Biochemist: The target is a C2 domain-containing protein from Adineta steineri: MPTGTLEVIIAEGRRLKDKDTVGQSDPYVEIYLHHKYKQRTTTIQNTNDPVWNERFTFNLHPKDDTIHFDVYDSDVGGKDAIGNGKVKLKHVFDDGKFDDWVKLPAHLGLSNHGDIHVIMTFTPS

The starting antibody Fv is: VH: QVQLQESGPGLVKPSETLSLTCTVSGFSIRGRGWHWVRQAPGKGLEWLGVIYRTGPTDYNTPFTSRLTISVDTSKNQFSLKLSSVTAADTAVYYCARKIMFAFAHWGQGTLVTVSS VL: EIVLTQSPDFQSVTPKEKVTITCRASQSVGSLLHWYQQKPDQSPKLLIKHASTLESGIPSRFSGSGSGTDFTLTINSLEAEDAATYYCQQSFQSPYTFGQGTKLEIK

Co-folded model of the target and the binder:
């Protein structure tokens, strides 16, 4: 795997709702290559269709192969998971750029809890 | 087994628009870029541009005013339109896909001749 | 834009001989330089990616080396089927560019 920097833009989400929840969410996204070192977006209050346009930078280690996007609904007592997305980094390396909606599969994969628009750019070192 | 297949008219009149479609099979158009490359008879290869499923494009500098690449995800196709063609646009046109930065998958190519 | 200049433009070679083709970039492309083979009336075929990594299914007589601006494709023992045109190509920055090509013929 090549080394370098990965710029990640979390542009927006759509239909971000836990199907057991009534009303609007307070969503945010955690982004990580390794679960011990996470970055996160701000929380957007009262929307299932948030617009973030927030940028994050990661240094790629040769063994990194997948980037994760965990989406949560922020509440008073903690956080509730909306869904988990992931992208294999080889898909970013194909063109040096990735630009797509990342699905957030529901339990058993029967339906999605929405998706997030993710834009990634790889700069080799 | 990703397969790319170019289709469209083989003959286009000068000043008109060249229009080609690439049909992708064995793989859904997602996340990655989808490229057009051409080769004039007896000449080398020339990258034209790329499109991503969400709509963004990047075109080679000489073509920015004449080239439009588009995608139809429901048909798993992407297309090329080149306006105001001249004899200099006569070429074999390839659609292509990169794996790990290199063009690993190519269509068969289709010859388009610009002639009155 | 990054210009790739190949040398030679043309070479007539005897089977079993070693063939070397060079590619010079007008600025550094790191290791993002690839080599393709094209036979008449065929699509280009990827041989070497990332300067030196042999593509799956390509015979081991093909090899690549170099980084930065100077790159080499080597065919260690030429076979008749290797008669073709060879192109280098950089993927370091848009617009992506190809060398002018090197045509190999069999004596």
């Amino acid at each position: 795997m090549p080394t370098g920097t990965l710029e990640v833009i979390i542009a927006e989400g759509r239909r971000l709702k836990d199907k057991d929840t009534v009303g609007q969410s307070d969503p945010y996204v955690e982004i990580y290559l390794h679960h011990k070192y996470k970055q996160r977006t701000t929380t957007i209050q009262n929307t299932n269709d948030p617009v973030w346009n927030e940028r994050f930078t990661f240094n790629l280690h040769p063994k990194d192969d997948t980037i994760h996007f965990d989406v949560y609904d922020s509440d008073v007592g903690g956080k509730d998971a909306i869904g988990n997305g992931k992208v294999k980094l080889k898909h970013v390396f194909d063109d040096g750029k990735f630009d797509d909606w990342v699905k957030l599969p529901a339990h058993l994969g029967l339906s999605n809890h929405g998706d997030i628009h993710v834009i990634m750019t790889f700069t080799p070192s | 087994q990703v397969q790319l297949q170019e289709s469209g008219p083989g003959l286009v009149k000068p000043s008109e628009t060249l229009s080609l479609t690439c049909t992708v099979s064995g793989f859904s158009i997602r996340g990655r870029g989808w490229h057009w490359v051409r080769q004039a008879p007896g000449k080398g290869l020339e990258w034209l541009g790329v499109i991503y499923r969400t709509g963004p494009t990047d075109y080679n500098t000489p073509f920015t005013s004449r080239l439009t690449i588009s995608v139809d995800t429901s048909k798993n196709q992407f297309s090329l339109k080149l306006s105001s063609v001249t004899a200099a646009d006569t070429a074999v046109y390839y659609c292509a896909r990169k794996i790990m930065f290199a063009f690993a998958h190519w269509g068969q190519g289709t010859l388009v001749t610009v002639s009155s | 834009e990054i210009v790739l200049t190949q040398s030679p433009d043309f070479q007539s070679v005897t089977p079993k001989e070693k063939v070397t083709i060079t590619c010079r970039a007008s600025q550094s492309v790191g290791s993002l330089l690839h080599w393709y083979q094209q036979k008449p009336d065929q699509s280009p075929k990827l041989l070497i990616k990332h300067a030196s990594t042999l593509e799956s299914g390509i015979p081991s007589r093909f090899s690549g080396s170099g980084s930065g601006t100077d790159f080499t494709l080597t065919i260690n023992s030429l076979e008749a089927e290797d008669a073709a045109t060879y192109y280098c190509q950089q993927s370091f920055q848009s617009p992506y560019t190809f060398g002018q090509g090197t045509k190999l013929e069999i004596k």

Structural biologist: Every structure and binding change we discuss is a computational prediction, not an observation.

Biochemist: Let's number each chain sequentially, marking binder residues HC (heavy) or LC (light). In the first round, is binding impaired by HC Phe101Ala?

Structural biologist: Yes, it's predicted to be impaired. In CDR-H3, HC Phe101 lies against target Phe93, Asp95, Gly96 and Phe122, and its backbone hydrogen-bonds to that of target Asp94. The alanine variant can't be placed reliably, but a methyl group probably covers too little of that surface.

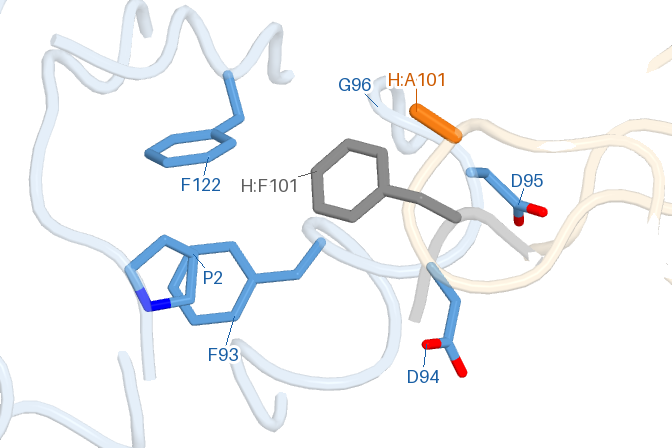
HC Phe101Ala, with the old side chain gray, the new one orange, and target residues including Phe93, Asp95 and Phe122 blue. In every panel, a dashed line is a polar contact in that particular model; a bond that most other predictions lack is treated as absent in the text.

Biochemist: Tell me what HC Gly31Pro does to affinity for the target.

Structural biologist: Leaves it about unchanged in the prediction, so glycine stays. This CDR-H1 glycine makes backbone hydrogen bonds with target Asp99 and Asp100. Proline instead rests against target Phe98 and Asp100, while LC Phe92 gains contact with target Pro124. The new packing may offset the lost bonds.

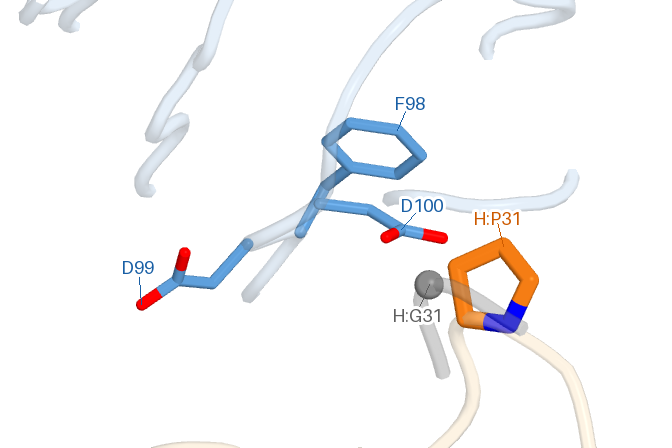
HC Gly31Pro beside target Phe98, Asp99 and Asp100.

Biochemist: What does HC Ile99His do to the binder's affinity?

Structural biologist: Nothing meaningful; computed affinity holds steady. Either side chain only grazes target Asp94. A salt bridge appears between HC Arg97 and that aspartate without evident benefit, so the starting design remains the running best.

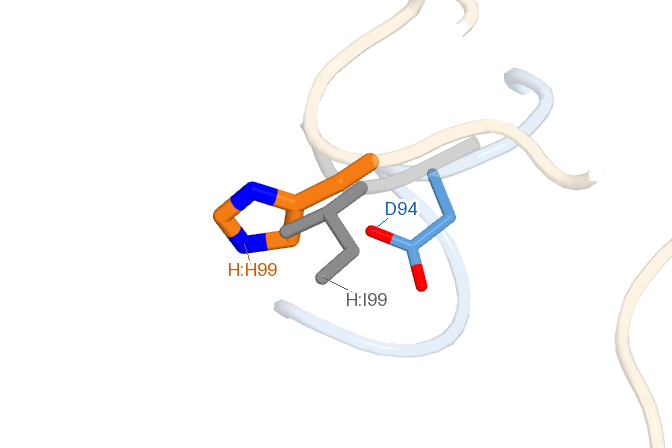
HC Ile99His beside target Asp94.

Biochemist: Is binding impaired by HC Thr54Ser?

Structural biologist: Not at all; predicted binding is enhanced, and this becomes the running best. In CDR-H2, threonine hydrogen-bonds to target Asp99 and leans on target Asp100. Serine keeps the bond, adds one to the Asp99 backbone and nestles against that residue. Shedding the methyl may let the hydroxyl settle closer.

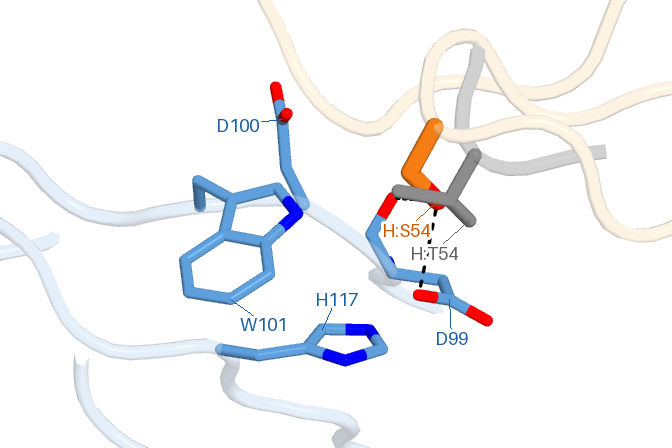
HC Thr54Ser with target Asp99, Asp100, Trp101 and His117.

Biochemist: Tell me what LC Leu32Phe does to affinity.

Structural biologist: Lowers it, by prediction, so leucine stays. In the running best, this CDR-L1 leucine just brushes target Pro124. The variant's placement is uncertain; perhaps a rigid ring is too bulky there.

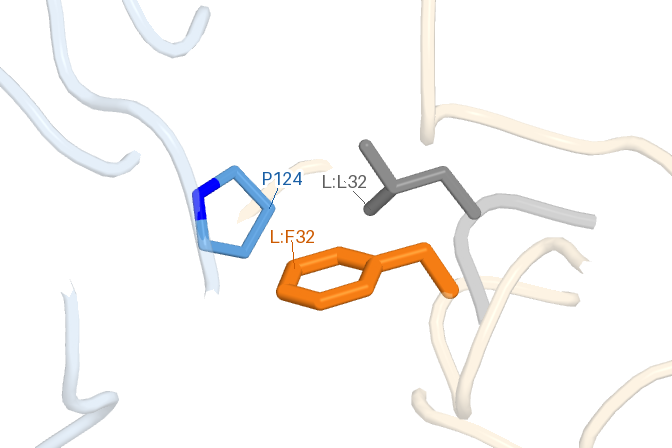
LC Leu32Phe beside target Pro124.

Biochemist: What do HC Gly33Gln and HC Phe101Tyr together do to affinity?

Structural biologist: They lower predicted affinity sharply, and neither is kept. HC Gly33 hydrogen-bonds through its backbone to target Asp95, while the HC Phe101 ring contacts target Asp95, Gly96, Phe122 and Pro124. No dependable arrangement emerges for the variant. Glutamine could crowd the aspartate, or tyrosine could bury an unpartnered hydroxyl, but this round can't separate their effects.

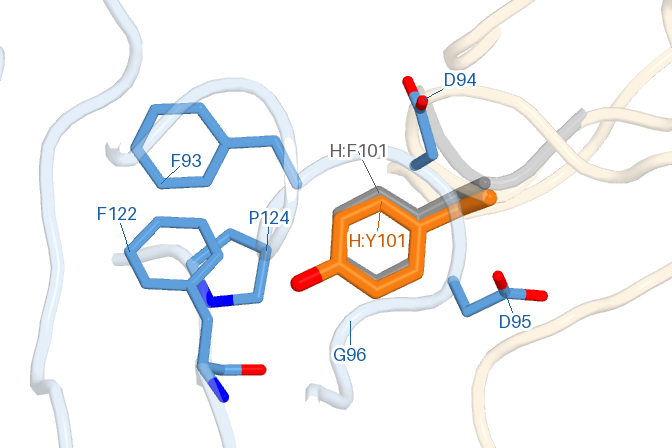
HC Phe101Tyr, laid onto the earlier design's pose, with target residues including Asp95, Gly96, Phe122 and Pro124.

Biochemist: Is binding impaired by HC Lys98Met?

Structural biologist: Yes, modelled binding is weaker, so the mutation is set aside. This CDR-H3 lysine lies against target Asp95. Methionine's position is unresolved, but removing a positive charge beside an aspartate may be costly in this setting.

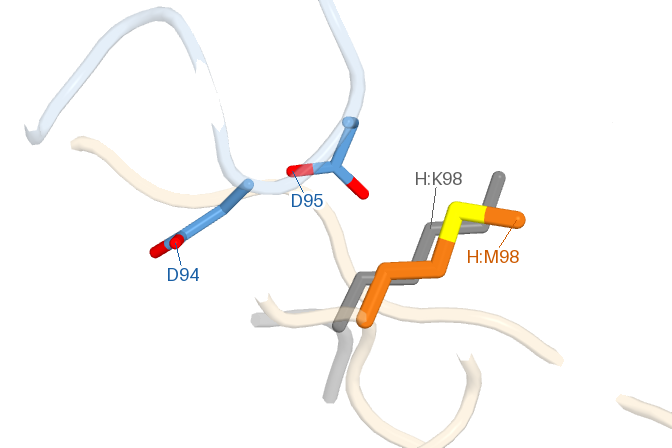
HC Lys98Met beside target Asp94 and Asp95.

Biochemist: Tell me what HC His35Asn does to affinity.

Structural biologist: It's predicted to lower it, so histidine remains. From CDR-H1, it hydrogen-bonds to target Asp95. Asparagine can hydrogen-bond too, but is shorter and may not reach. Without a trustworthy structure for the variant, that's only an inference.

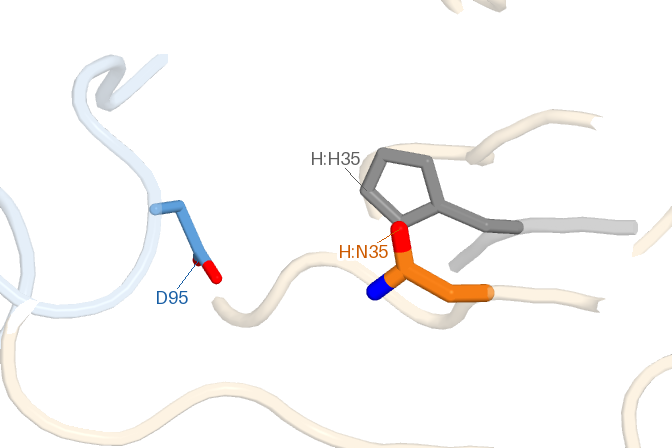
HC His35Asn beside target Asp95.

Biochemist: What does HC Ile99Pro do to the binder's affinity?

Structural biologist: Lowers it greatly in the prediction, and it's dropped. Isoleucine sits against target Asp94 in the running best, whereas the proline variant has no clear binding geometry. Proline restricts the backbone and lacks an amide hydrogen, so it may distort the stretch of CDR-H3 that hydrogen-bonds to the target.

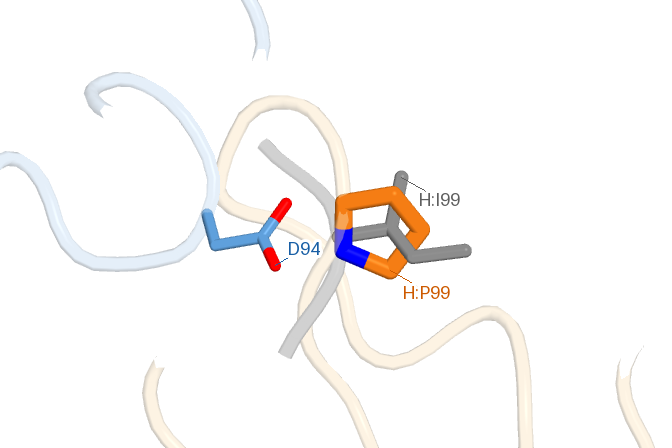
HC Ile99Pro beside target Asp94.

Biochemist: Is binding impaired by HC Gly31Pro, now that HC Ser54 is present?

Structural biologist: No, it's predicted to be preserved. Glycine's backbone hydrogen bond to target Asp100 gives way to proline contacting target His91. It again looks like an even trade, and the running best keeps glycine.

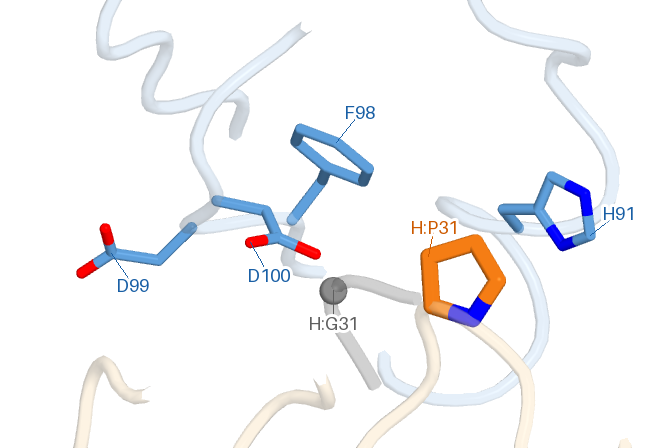
HC Gly31Pro with target His91, Phe98, Asp99 and Asp100.

Biochemist: Tell me what HC Ser54Tyr does to affinity.

Structural biologist: Lowers the computed affinity, so serine stays. Serine hydrogen-bonds to both the side chain and backbone of target Asp99. Tyrosine can't be positioned with confidence, but its ring would carry the hydroxyl much farther out. Together with the threonine result, that suggests a snug site.

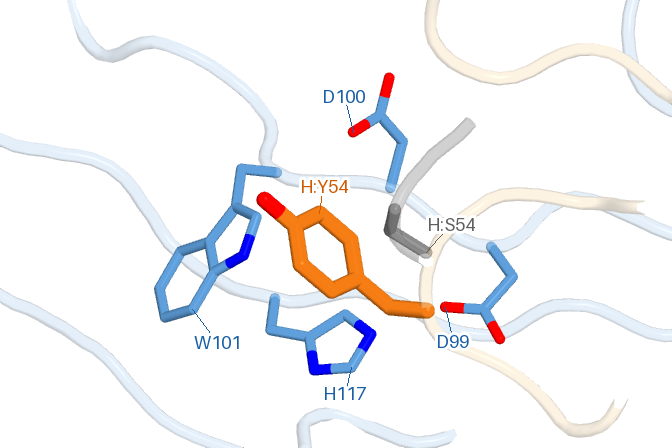
HC Ser54Tyr with target Asp99, Asp100, Trp101 and His117.

Biochemist: What do HC Gly33Thr and HC Ile99Val together do to affinity?

Structural biologist: They're predicted to lower it, and neither carries forward. Threonine touches and hydrogen-bonds to target Asp95, where glycine uses its backbone, and valine scarcely reaches target Asp94, which isoleucine contacts. Elsewhere, HC Arg32 loses its salt bridge to target Asp94, and HC Gly31 and HC Ser54 lose hydrogen bonds to target Asp100 and Asp99, respectively. The loops may shift, though either mutation could be responsible.

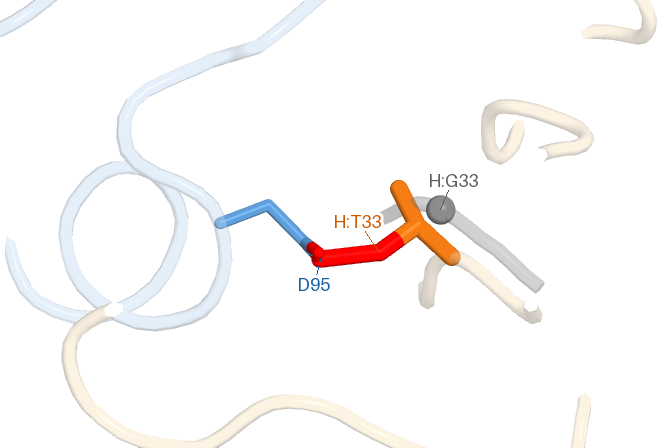
HC Gly33Thr beside target Asp95.

Biochemist: Is binding impaired by HC Arg53Gly?

Structural biologist: No, predicted binding is enhanced, giving a new running best. This CDR-H2 arginine forms a salt bridge with target Asp100 in the starting design, but by now hardly touches it, and the same goes for glycine. Hydrogen bonds from HC Gly31 to target Asp100 and HC Ser54 to target Asp99 disappear, so the contacts don't explain the gain. Glycine may let the loop relax.

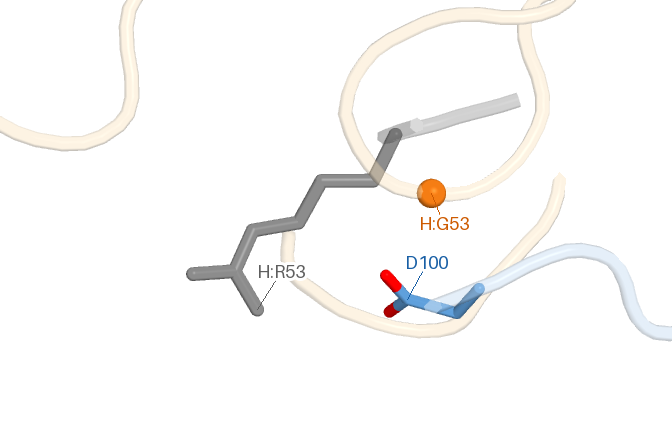
HC Arg53Gly beside target Asp100.

Biochemist: Tell me what HC Phe101Met does to affinity.

Structural biologist: Raises it, as modelled, so methionine joins the running best. It keeps the backbone hydrogen bond with target Asp94 and contact with target Gly96 and Pro124, but gives up target Asp95 and Phe122. HC His35 and HC Tyr52 also lose their contacts with target Asp95. Those losses don't account for an improvement; possibly a flexible hydrophobic chain fits more comfortably than the ring, while filling space that alanine can't.

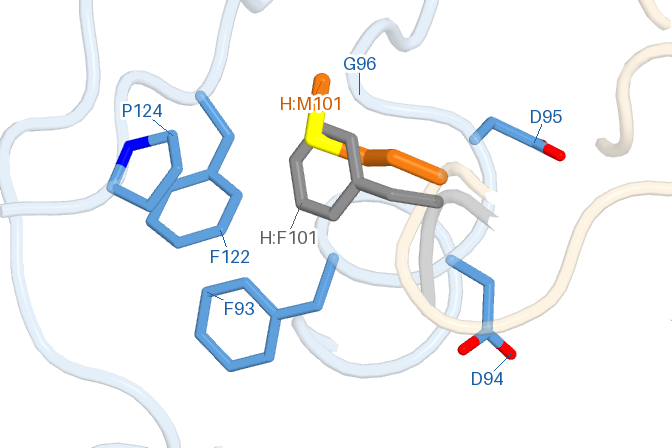
HC Phe101Met with target residues including Asp94, Gly96, Phe122 and Pro124.

Biochemist: What do HC Pro56Ser and HC Lys98Met together do to affinity?

Structural biologist: They raise predicted affinity, and both enter the running best. Proline only rests against target Asp99, whereas serine hydrogen-bonds to it, and HC Gly53 and HC Ser54 gain bonds to its backbone. Methionine merely skims target Asp94 and Asp95, where lysine lies against the latter. Meanwhile, HC Ser54 loses a hydrogen bond to target Asp100, HC Met100 leaves target Phe93, and HC Met101 leaves target Pro124.

The richer CDR-H2 bonding is a tempting explanation, since HC Lys98Met alone is unfavorable earlier. But the surrounding sequence has changed, so neither mutation can take the credit.

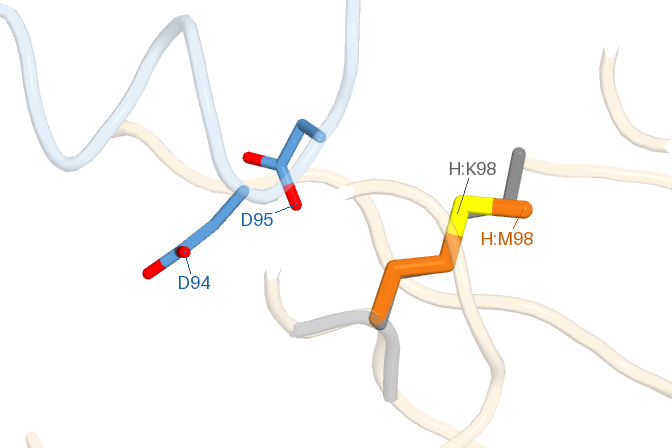
HC Lys98Met with target Asp94 and Asp95.

Biochemist: Is binding impaired by LC Leu32Val?

Structural biologist: No, it's expected to be preserved. Both side chains contact target Pro124. HC Met98 gains contact with target Asp95, and HC Met101 with target Phe122 and Pro124, without a clear advantage. A smaller aliphatic residue seems sufficient, but the running best keeps leucine.

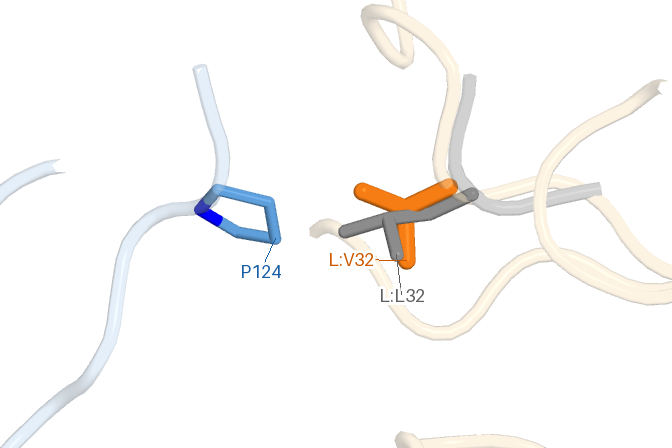
LC Leu32Val beside target Pro124.

Biochemist: Which design is best overall?

Structural biologist: The one carrying HC Arg53Gly, Thr54Ser, Pro56Ser, Lys98Met and Phe101Met. It has a confidently modelled interface and is predicted to bind far better than the start: VH: QVQLQESGPGLVKPSETLSLTCTVSGFSIRGRGWHWVRQAPGKGLEWLGVIYGSGSTDYNTPFTSRLTISVDTSKNQFSLKLSSVTAADTAVYYCARMIMMAFAHWGQGTLVTVSS VL: EIVLTQSPDFQSVTPKEKVTITCRASQSVGSLLHWYQQKPDQSPKLLIKHASTLESGIPSRFSGSGSGTDFTLTINSLEAEDAATYYCQQSFQSPYTFGQGTKLEIK

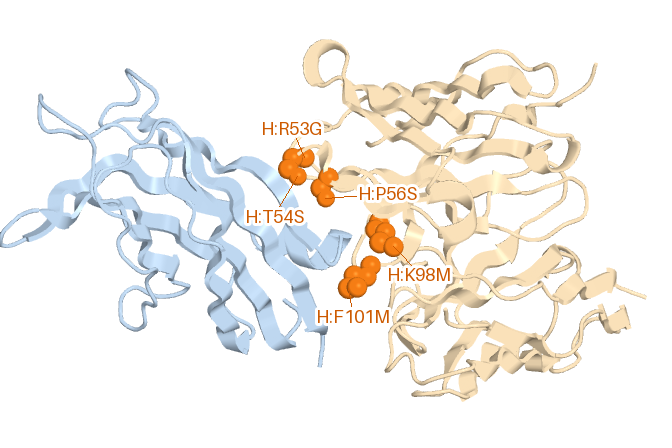
The whole final complex, with the target pale blue, the binder pale orange and side chains that differ from the start as orange spheres.

Biochemist: So what does this target want from a binder?

Structural biologist: The predictions favor hydrogen bonds to target Asp94, Asp95 and Asp99, many made by the binder's backbone. Around target Asp99, they favor small residues, with HC Gly53 and serines at HC 54 and 56, beside the HC Tyr52 ring on target Lys97 and Asp99. The backbones of HC Met100 and HC Met101 hold target Asp94, HC Gly33 holds target Asp95, and HC Arg32 engages target His91.

For packing, they favor flexible, hydrophobic methionine at HC 101, over target Gly96, and a modest aliphatic residue at LC 32, against target Pro124. Although the site is acidic, the best design does without the positive charges at HC 53 and 98.

They disfavor proline at HC 99 strongly, and also alanine at HC 101, asparagine at HC 35, tyrosine at HC 54 and phenylalanine at LC 32. Replacing HC Gly33 looks risky too, though that evidence comes only from paired mutations.